# Reading side-chain swaps in a minibinder for a PqqD family chaperone

The target is a PqqD family chaperone from lasso peptide biosynthesis in Actinomycetes, possibly a single domain of it. Its site is a set of strands with neighbouring loops, faced by a helical minibinder of 74 residues.

Target sequence: MTRLRSDIACCPTDEGMVLLDERNGRYWQLNATGATVLQALLDGAGPQQIADRLAATRPVPRDRAAADVTALLDRLTRCGLVVDAP

Starting binder: MSMYELFRRAASHQYRRYLRSGGKLSERQRRVAFEKALERAERIAGASGGELSEEQFRALLNELDEFFRRYPPN

A model of the two together, with the target as the first chain:
């Protein structure tokens, strides 16, 4: 299950959200799609489920949606913003 | 957390990071510049009833980034 690290603060915006890493002071801006994907991950949806939802509600191929979700999750993980809890 | 509160926290972290790394400006000059940036942000937030629009928030974050790009640490 994907969770934010406990010292990551988030702030919703009209067109996405901003994440602040309180440990090192870096911040990251997510657009509306990125914020939607992150929220779904935090709610317990798997990457495949999210890709299916994106492809069902937007004019984007399923393979492209899956790649975008995977890329975002990988980036969030590499930046230390999320952890995978058992 | 509000956009204004997040900006204040981000600015504080970046200010401390900049102090550790040094740069072209003296510590005193950097402190004065940072305080002026915060005063501007407070004026904008006060005029908006304590909330920032997304446009204002993005502009303030960009000003913070521009400051540290213009005066990079060594």
């Amino acid at each position: 299950m994907t969770r934010l690290r406990s010292d990551i603060a988030c702030c919703p915006t009209d067109e996405g959200m901003v994440l602040l890493d309180e440990r090192n002071g870096r911040y990251w801006q997510l657009n509306a799609t990125g914020a939607t994907v992150l929220q779904a991950l935090l709610d317990g949806a798997g990457p495949q489920q999210i890709a299916d939802r994106l492809a069902a509600t937007r004019p984007v191929p399923r393979d492209r949606a899956a790649a975008d979700v995977t890329a975002l999750l990988d980036r969030l993980t590499r930046c230390g913003l999320v952890v995978d809890a058992p | 957390m509000s956009m204004y509160e997040l900006f204040r926290r981000a600015a504080s972290h970046q200010y401390r990071r900049y102090l550790r790394s040094g740069g072209k400006l003296s510590e005193r000059q950097r402190r004065v510049a940072f305080e002026k940036a915060l005063e501007r942000a407070e004026r904008i937030a006060g005029a908006s009833g304590g909330e920032l629009s997304e446009e204002q928030f993005r502009a303030l974050l960009n000003e913070l980034d521009e400051f540290f790009r213009r005066y990079p640490p060594n």

Every structure and verdict here comes from computation, with no affinity measured. Each mutant is built on and compared with the baseline, the best design so far. Target residues are labelled as such, and all others belong to the binder.

## 1. M3Y/E54H

M3 in helix 1 touches target C11 and T13, while E54 in helix 3 hydrogen-bonds to the backbone of target D14 and E15. What do rings at both positions do?

Prediction: The modelled interaction gets weaker. No reliable pose emerges to show which swap is responsible.

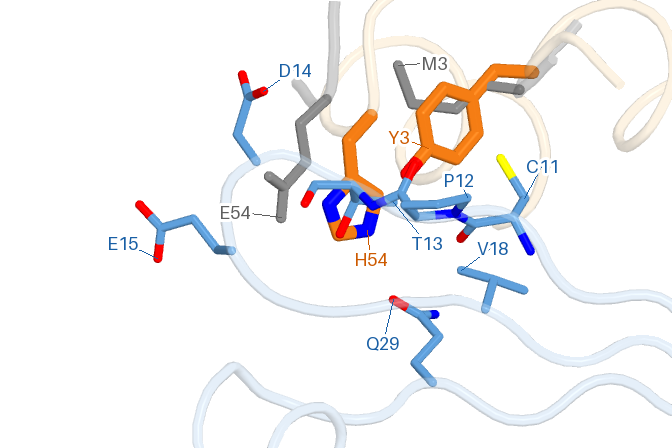
E54H and M3Y near target C11, T13 and E15, with old side chains gray, new ones orange and target residues blue. Each close-up shows one of several predicted models, with close polar atoms joined by dashes; the text counts only contacts that most of the models share.

## 2. L6D/A10L/R17M/L61Q

L6 rests on target C11, V18 and L20, and A10 grazes target L20. R17 lies near target R26, and L61 meets target Y27. How does this mutant fare?

Prediction: It is predicted to be strongly deleterious, and its placement is uncertain. Putting a charge against the hydrophobic strands is one plausible cause.

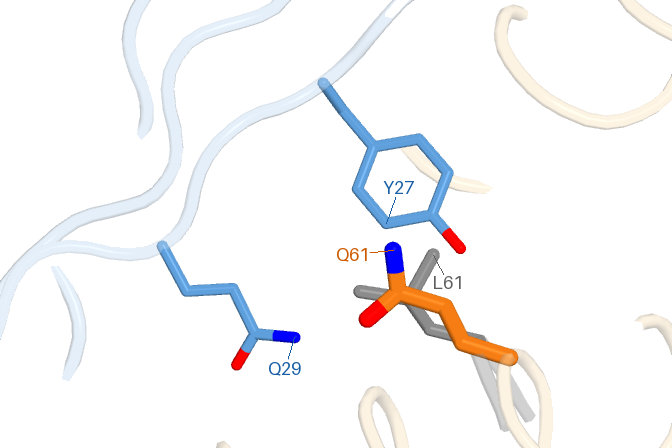
L61Q beside target Y27 and Q29.

## 3. H13F/A33L/E54V/F57M

H13 hydrogen-bonds to target E22, A33 makes no steady contact, E54 adjoins the target's acidic loop, and F57 touches target T13 and V18. What does a more hydrophobic set do?

Prediction: The effect is about neutral, so the baseline stays. In a shifted pose, F13 meets target R23 to G25, V54 reaches target V18 and Q29, and M57 touches target Y27. New packing may offset lost hydrogen bonds.

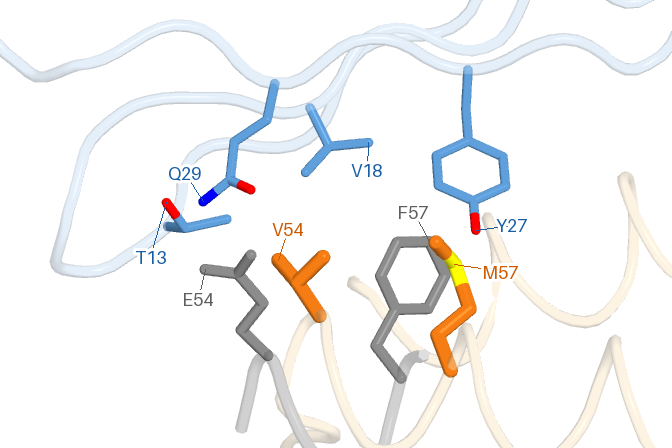
E54V and F57M with target T13, V18, Y27 and Q29.

## 4. M1W/M3W/E54S/F57L

M1 touches target A9, while M3, E54 and F57 gather around target T13. What if the first two grow and the others shrink?

Prediction: These swaps are predicted to be deleterious. The tryptophans may be too bulky, though no dependable pose confirms it.

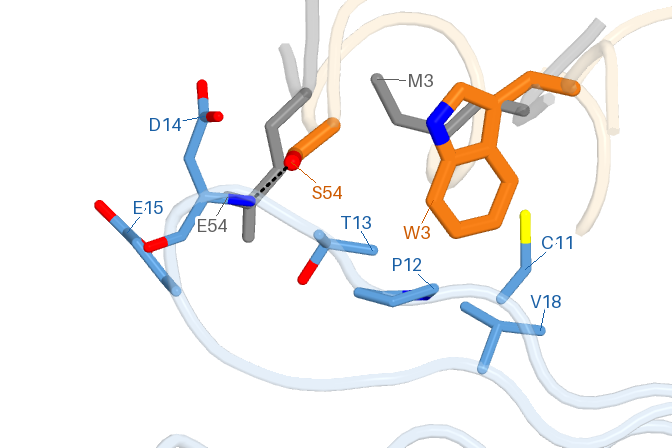
E54S and M3W along target C11 to E15.

## 5. R9M/F57L

R9 forms a salt bridge with target E22, and F57 lies against target T13 and V18. Can methionine and leucine stand in?

Prediction: The modelled interaction gets much weaker, with no settled pose. Methionine cannot form the salt bridge, which probably contributes.

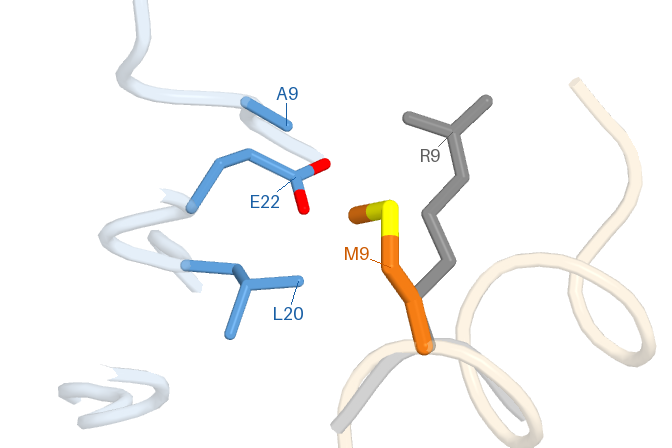
R9M near target A9, L20 and E22.

## 6. R17Q/E54V

Both residues sit near like charges, R17 by target R26 and E54 by target D14 and E15. What follows from making them uncharged?

Prediction: The pair is predicted to be strongly beneficial and becomes the baseline. The pose shifts, leaving Q17 without steady contact and V54 against target T13, V18 and Q29. M3, L6 and A10 gain contact with target V18, A9 and L20 respectively, while Q14 loses its hydrogen bond to target G25. Less repulsion and better packing are likely reasons, although an earlier mutant containing E54V was neutral.

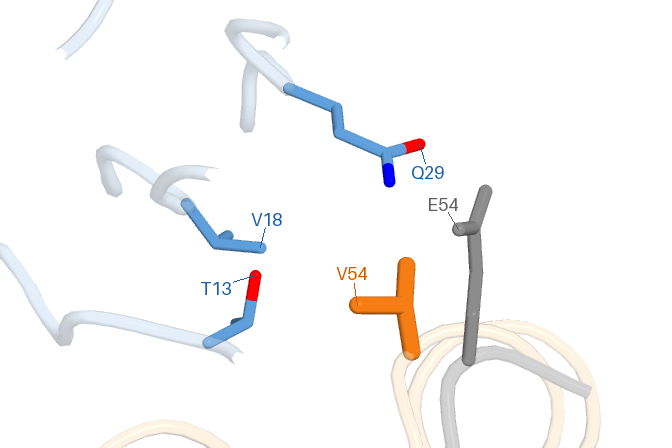
E54V with target T13, V18 and Q29.

## 7. R9T/F57V

R9 still pairs with target E22, and F57 now leans on target Y27. How do short, branched side chains compare?

Prediction: A much weaker modelled interaction results, without a trustworthy pose. Both replacements may be too short to reach the old partners.

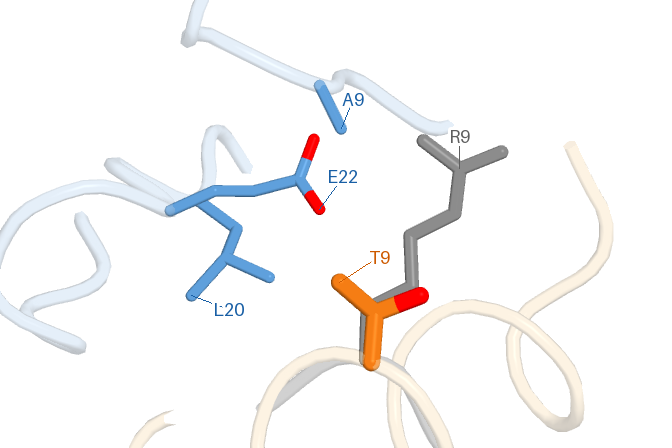
R9T near target A9, L20 and E22.

## 8. R9V/L61D

R9 bridges to target E22, and L61 touches target Y27. What if the first loses a charge and the second gains one?

Prediction: This is predicted to be highly deleterious. The pose is unresolved, but valine cannot keep the salt bridge, and aspartate probably suits an aromatic face poorly.

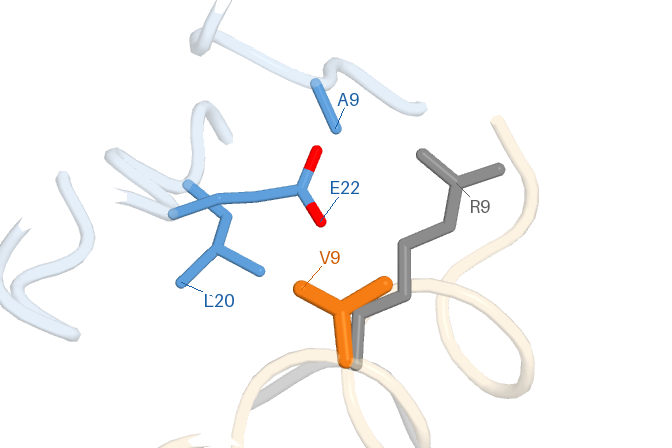
R9V near target A9, L20 and E22.

## 9. R28E/R30A/V32R/G46E

These positions lie in helix 2, and none steadily touches the target. Does changing them matter?

Prediction: The modelled interaction gets stronger, and all four swaps join the baseline. The new residues also make no steady contact, so the interface does not explain the gain. Helix stability or overall charge might.

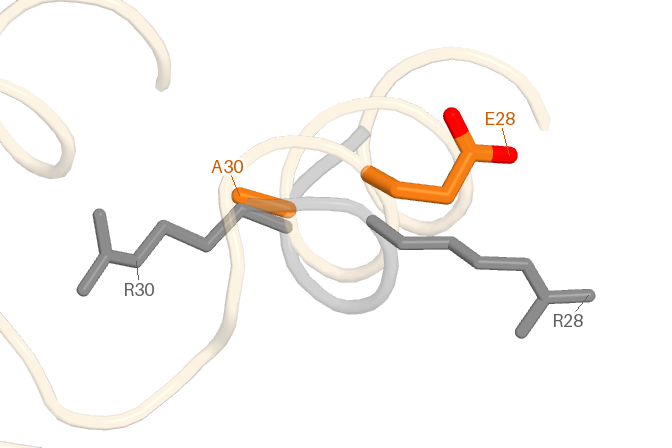
R28E and R30A, with no target residue near enough to draw.

## 10. L6S/A10G

L6 covers target A9, V18 and L20, and A10 also touches target L20. What happens when both shrink?

Prediction: The mutant is predicted to be strongly deleterious. It docks differently, with S6 hydrogen-bonding to target Q29 and G10 brushing target P12 and T13. Lost hydrophobic packing probably unseats helix 1.

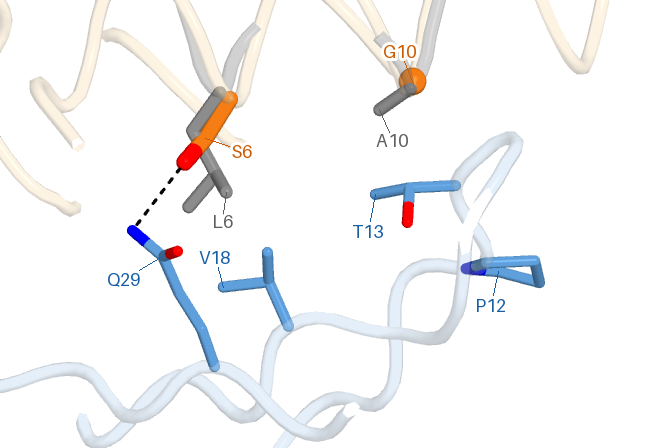
L6S and A10G with target P12, T13, V18 and Q29.

## 11. L6M/R9E/A10G/L61I

L6 and A10 share target L20, R9 pairs with target E22, and L61 meets target Y27. How does a charge reversal fare among milder swaps?

Prediction: The modelled interaction weakens sharply. In a different pose, M6 lies on target V18, Y27 and Q29, I61 on target C11, and E9 near target E15. Repulsion from target E22 may disfavor the old arrangement.

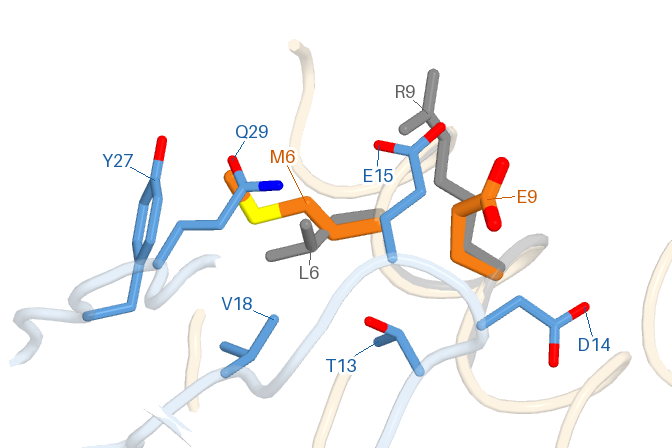
L6M and R9E with target T13, E15, V18 and Y27.

## 12. L6M/L61A

L6 sits on target A9, V18 and L20, and L61 on target Y27. Will other nonpolar residues serve?

Prediction: The pair is predicted to be very deleterious, leaving no clear pose. This suggests that size and shape matter as well as hydrophobicity.

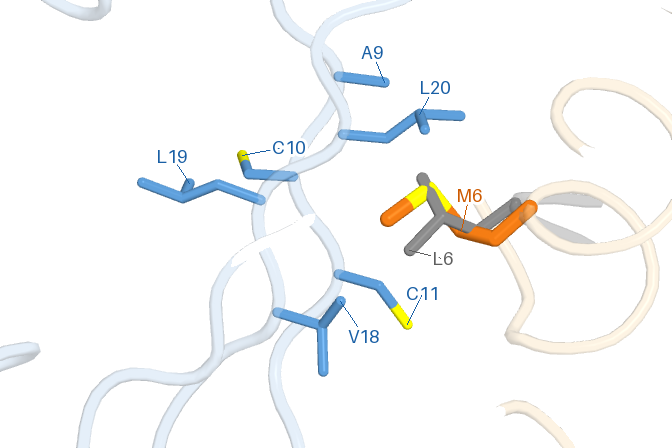
L6M among target A9, C11, V18 and L20.

## 13. M1V/R9L/A10R/H13D

M1, R9 and A10 contact target A9, E22 and L20 respectively, and H13 hydrogen-bonds to the backbone of target R23. What does rearranging the charges here do?

Prediction: The modelled interaction becomes far weaker, and the binder cannot be placed reliably. Losing the salt bridge and crowding position 10 are both plausible causes.

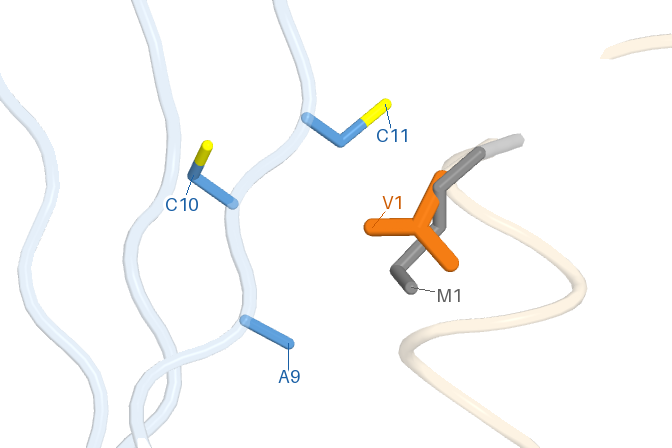
M1V beside target A9, C10 and C11.

## 14. M3R/H13F/E51S/V54E

M3 and V54 both touch target T13 and V18, H13 lies along target R23 to G25, and loop residue E51 has no steady partner. How does this combination compare?

Prediction: It is predicted to be strongly deleterious, with an uncertain pose. Two new charges around target V18 may be costly to bury.

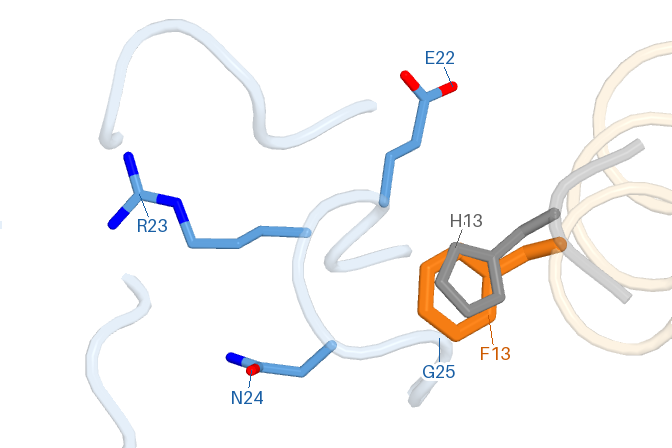
H13F beside target E22 to G25.

## 15. L6H/H13F/R58V/L61A

L6 covers the target's hydrophobic strands, and H13 meets target R23 to G25. R58 skims target Y27, where L61 also rests. What follows from changing both helices?

Prediction: The modelled interaction gets much weaker. The binder reorients, putting H6 on target V18, Y27 and Q29, F13 on target P12 and T13, and V58 on target L20 and E22. The leucines probably help hold the baseline's orientation.

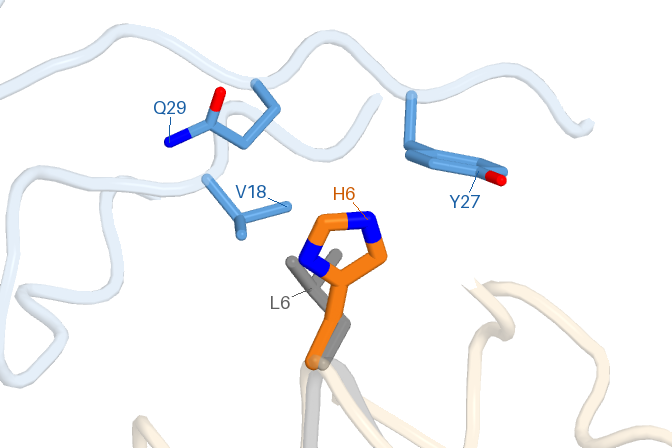
L6H with target V18, Y27 and Q29.

## 16. H13Y/S21A/V54E/R58E

H13 bonds to the backbone of target R23, and S21 has no steady contact. V54 touches target T13, V18 and Q29, and R58 grazes target Y27. What do these swaps bring?

Prediction: They are predicted to be roughly neutral and are not kept. Y13 hydrogen-bonds to the backbone of target N24, E54 to target T13 and Q29, and E58 to target Y27. These bonds may balance renewed repulsion from target E15.

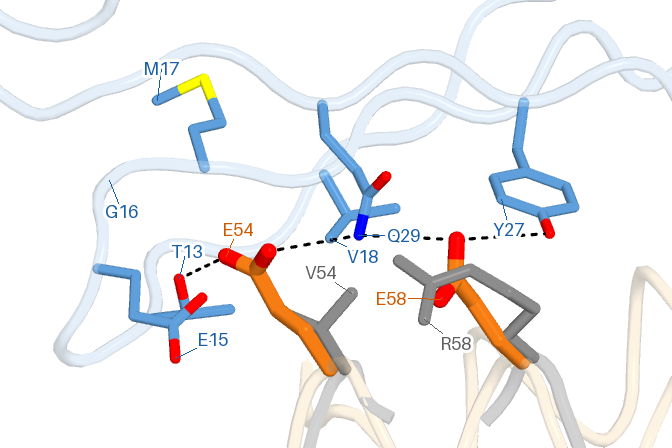
V54E and R58E with target T13, E15, Y27 and Q29.

## 17. L6F/H13F/R58E/N62Q

L6 rests on target A9, V18 and L20, H13 bonds to target R23, R58 skims target Y27, and N62 has no steady partner. How do larger aromatics fare in this set?

Prediction: The modelled interaction is far weaker. F6 adds target C10, C11 and L19 to its contacts and E58 bonds to target Y27, while F13 loses the backbone hydrogen bond. Contacts alone explain this poorly, though F6 may crowd the strands.

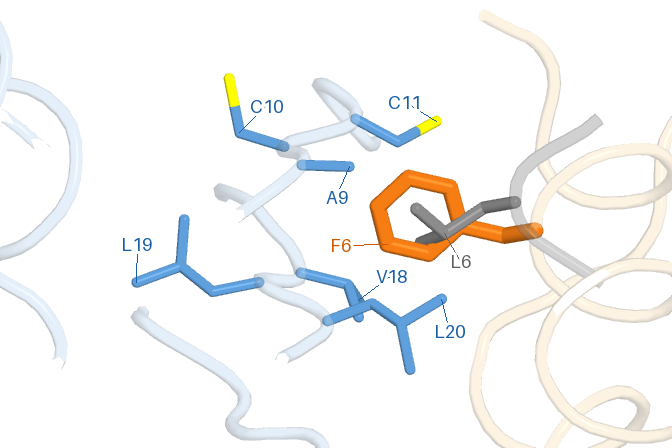
L6F against target A9 to C11 and V18 to L20.

## 18. L6I/F7Y/V54E/E55R

L6 and V54 both touch target V18, whereas F7 and E55 lack steady contacts. What happens when leucine's isomer arrives with three polar swaps?

Prediction: The mutant is predicted to be strongly deleterious. I6 gains target C10 and C11 but loses target V18, and E54 bonds to target T13 and Q29 near target E15. Because V54E also appears in a neutral mutant, L6I is a reasonable but unproven suspect.

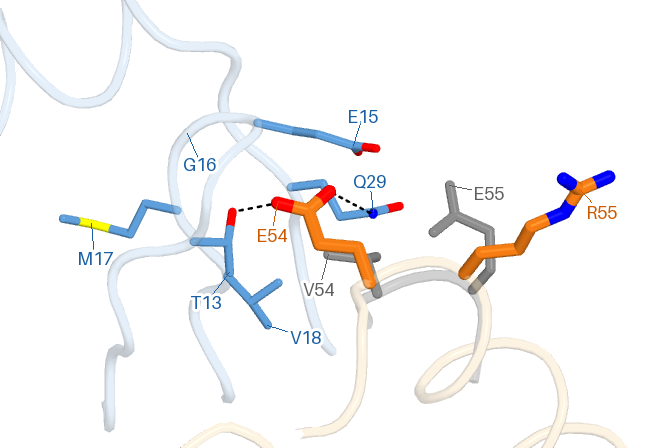
V54E and E55R near target T13, E15, V18 and Q29.

## What this target wants

The best design carries R17Q/E54V and R28E/R30A/V32R/G46E. Its interface is confidently modelled, and its predicted interaction is far stronger than the start's.

Final binder: MSMYELFRRAASHQYRQYLRSGGKLSEEQARRAFEKALERAERIAEASGGELSVEQFRALLNELDEFFRRYPPN

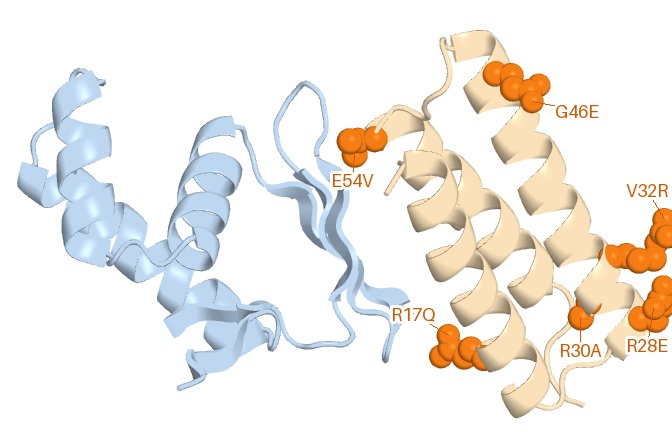
The final complex, with the target pale blue, the binder pale orange and side chains that differ from the start as orange spheres.

No swap is tested alone, so these preferences are inferences. The predictions favor a fitted hydrophobic face on helix 1, with M3, L6 and a small A10 covering target A9, C11, V18 and L20. Beside it, they favor a positive R9 opposite target E22. On helix 3, they favor bulky nonpolar F57 and L61 against target Y27, and a compact V54 by target V18.

Position 13 appears more tolerant, with phenylalanine and tyrosine each occurring in a neutral mutant. Like charges near target R26 and the target's acidic loop seem best avoided, though E54 can be accommodated alongside new hydrogen bonds. Above all, the predictions favor keeping L6, R9, A10 and L61, since every mutant that alters any of them has a much weaker modelled interaction.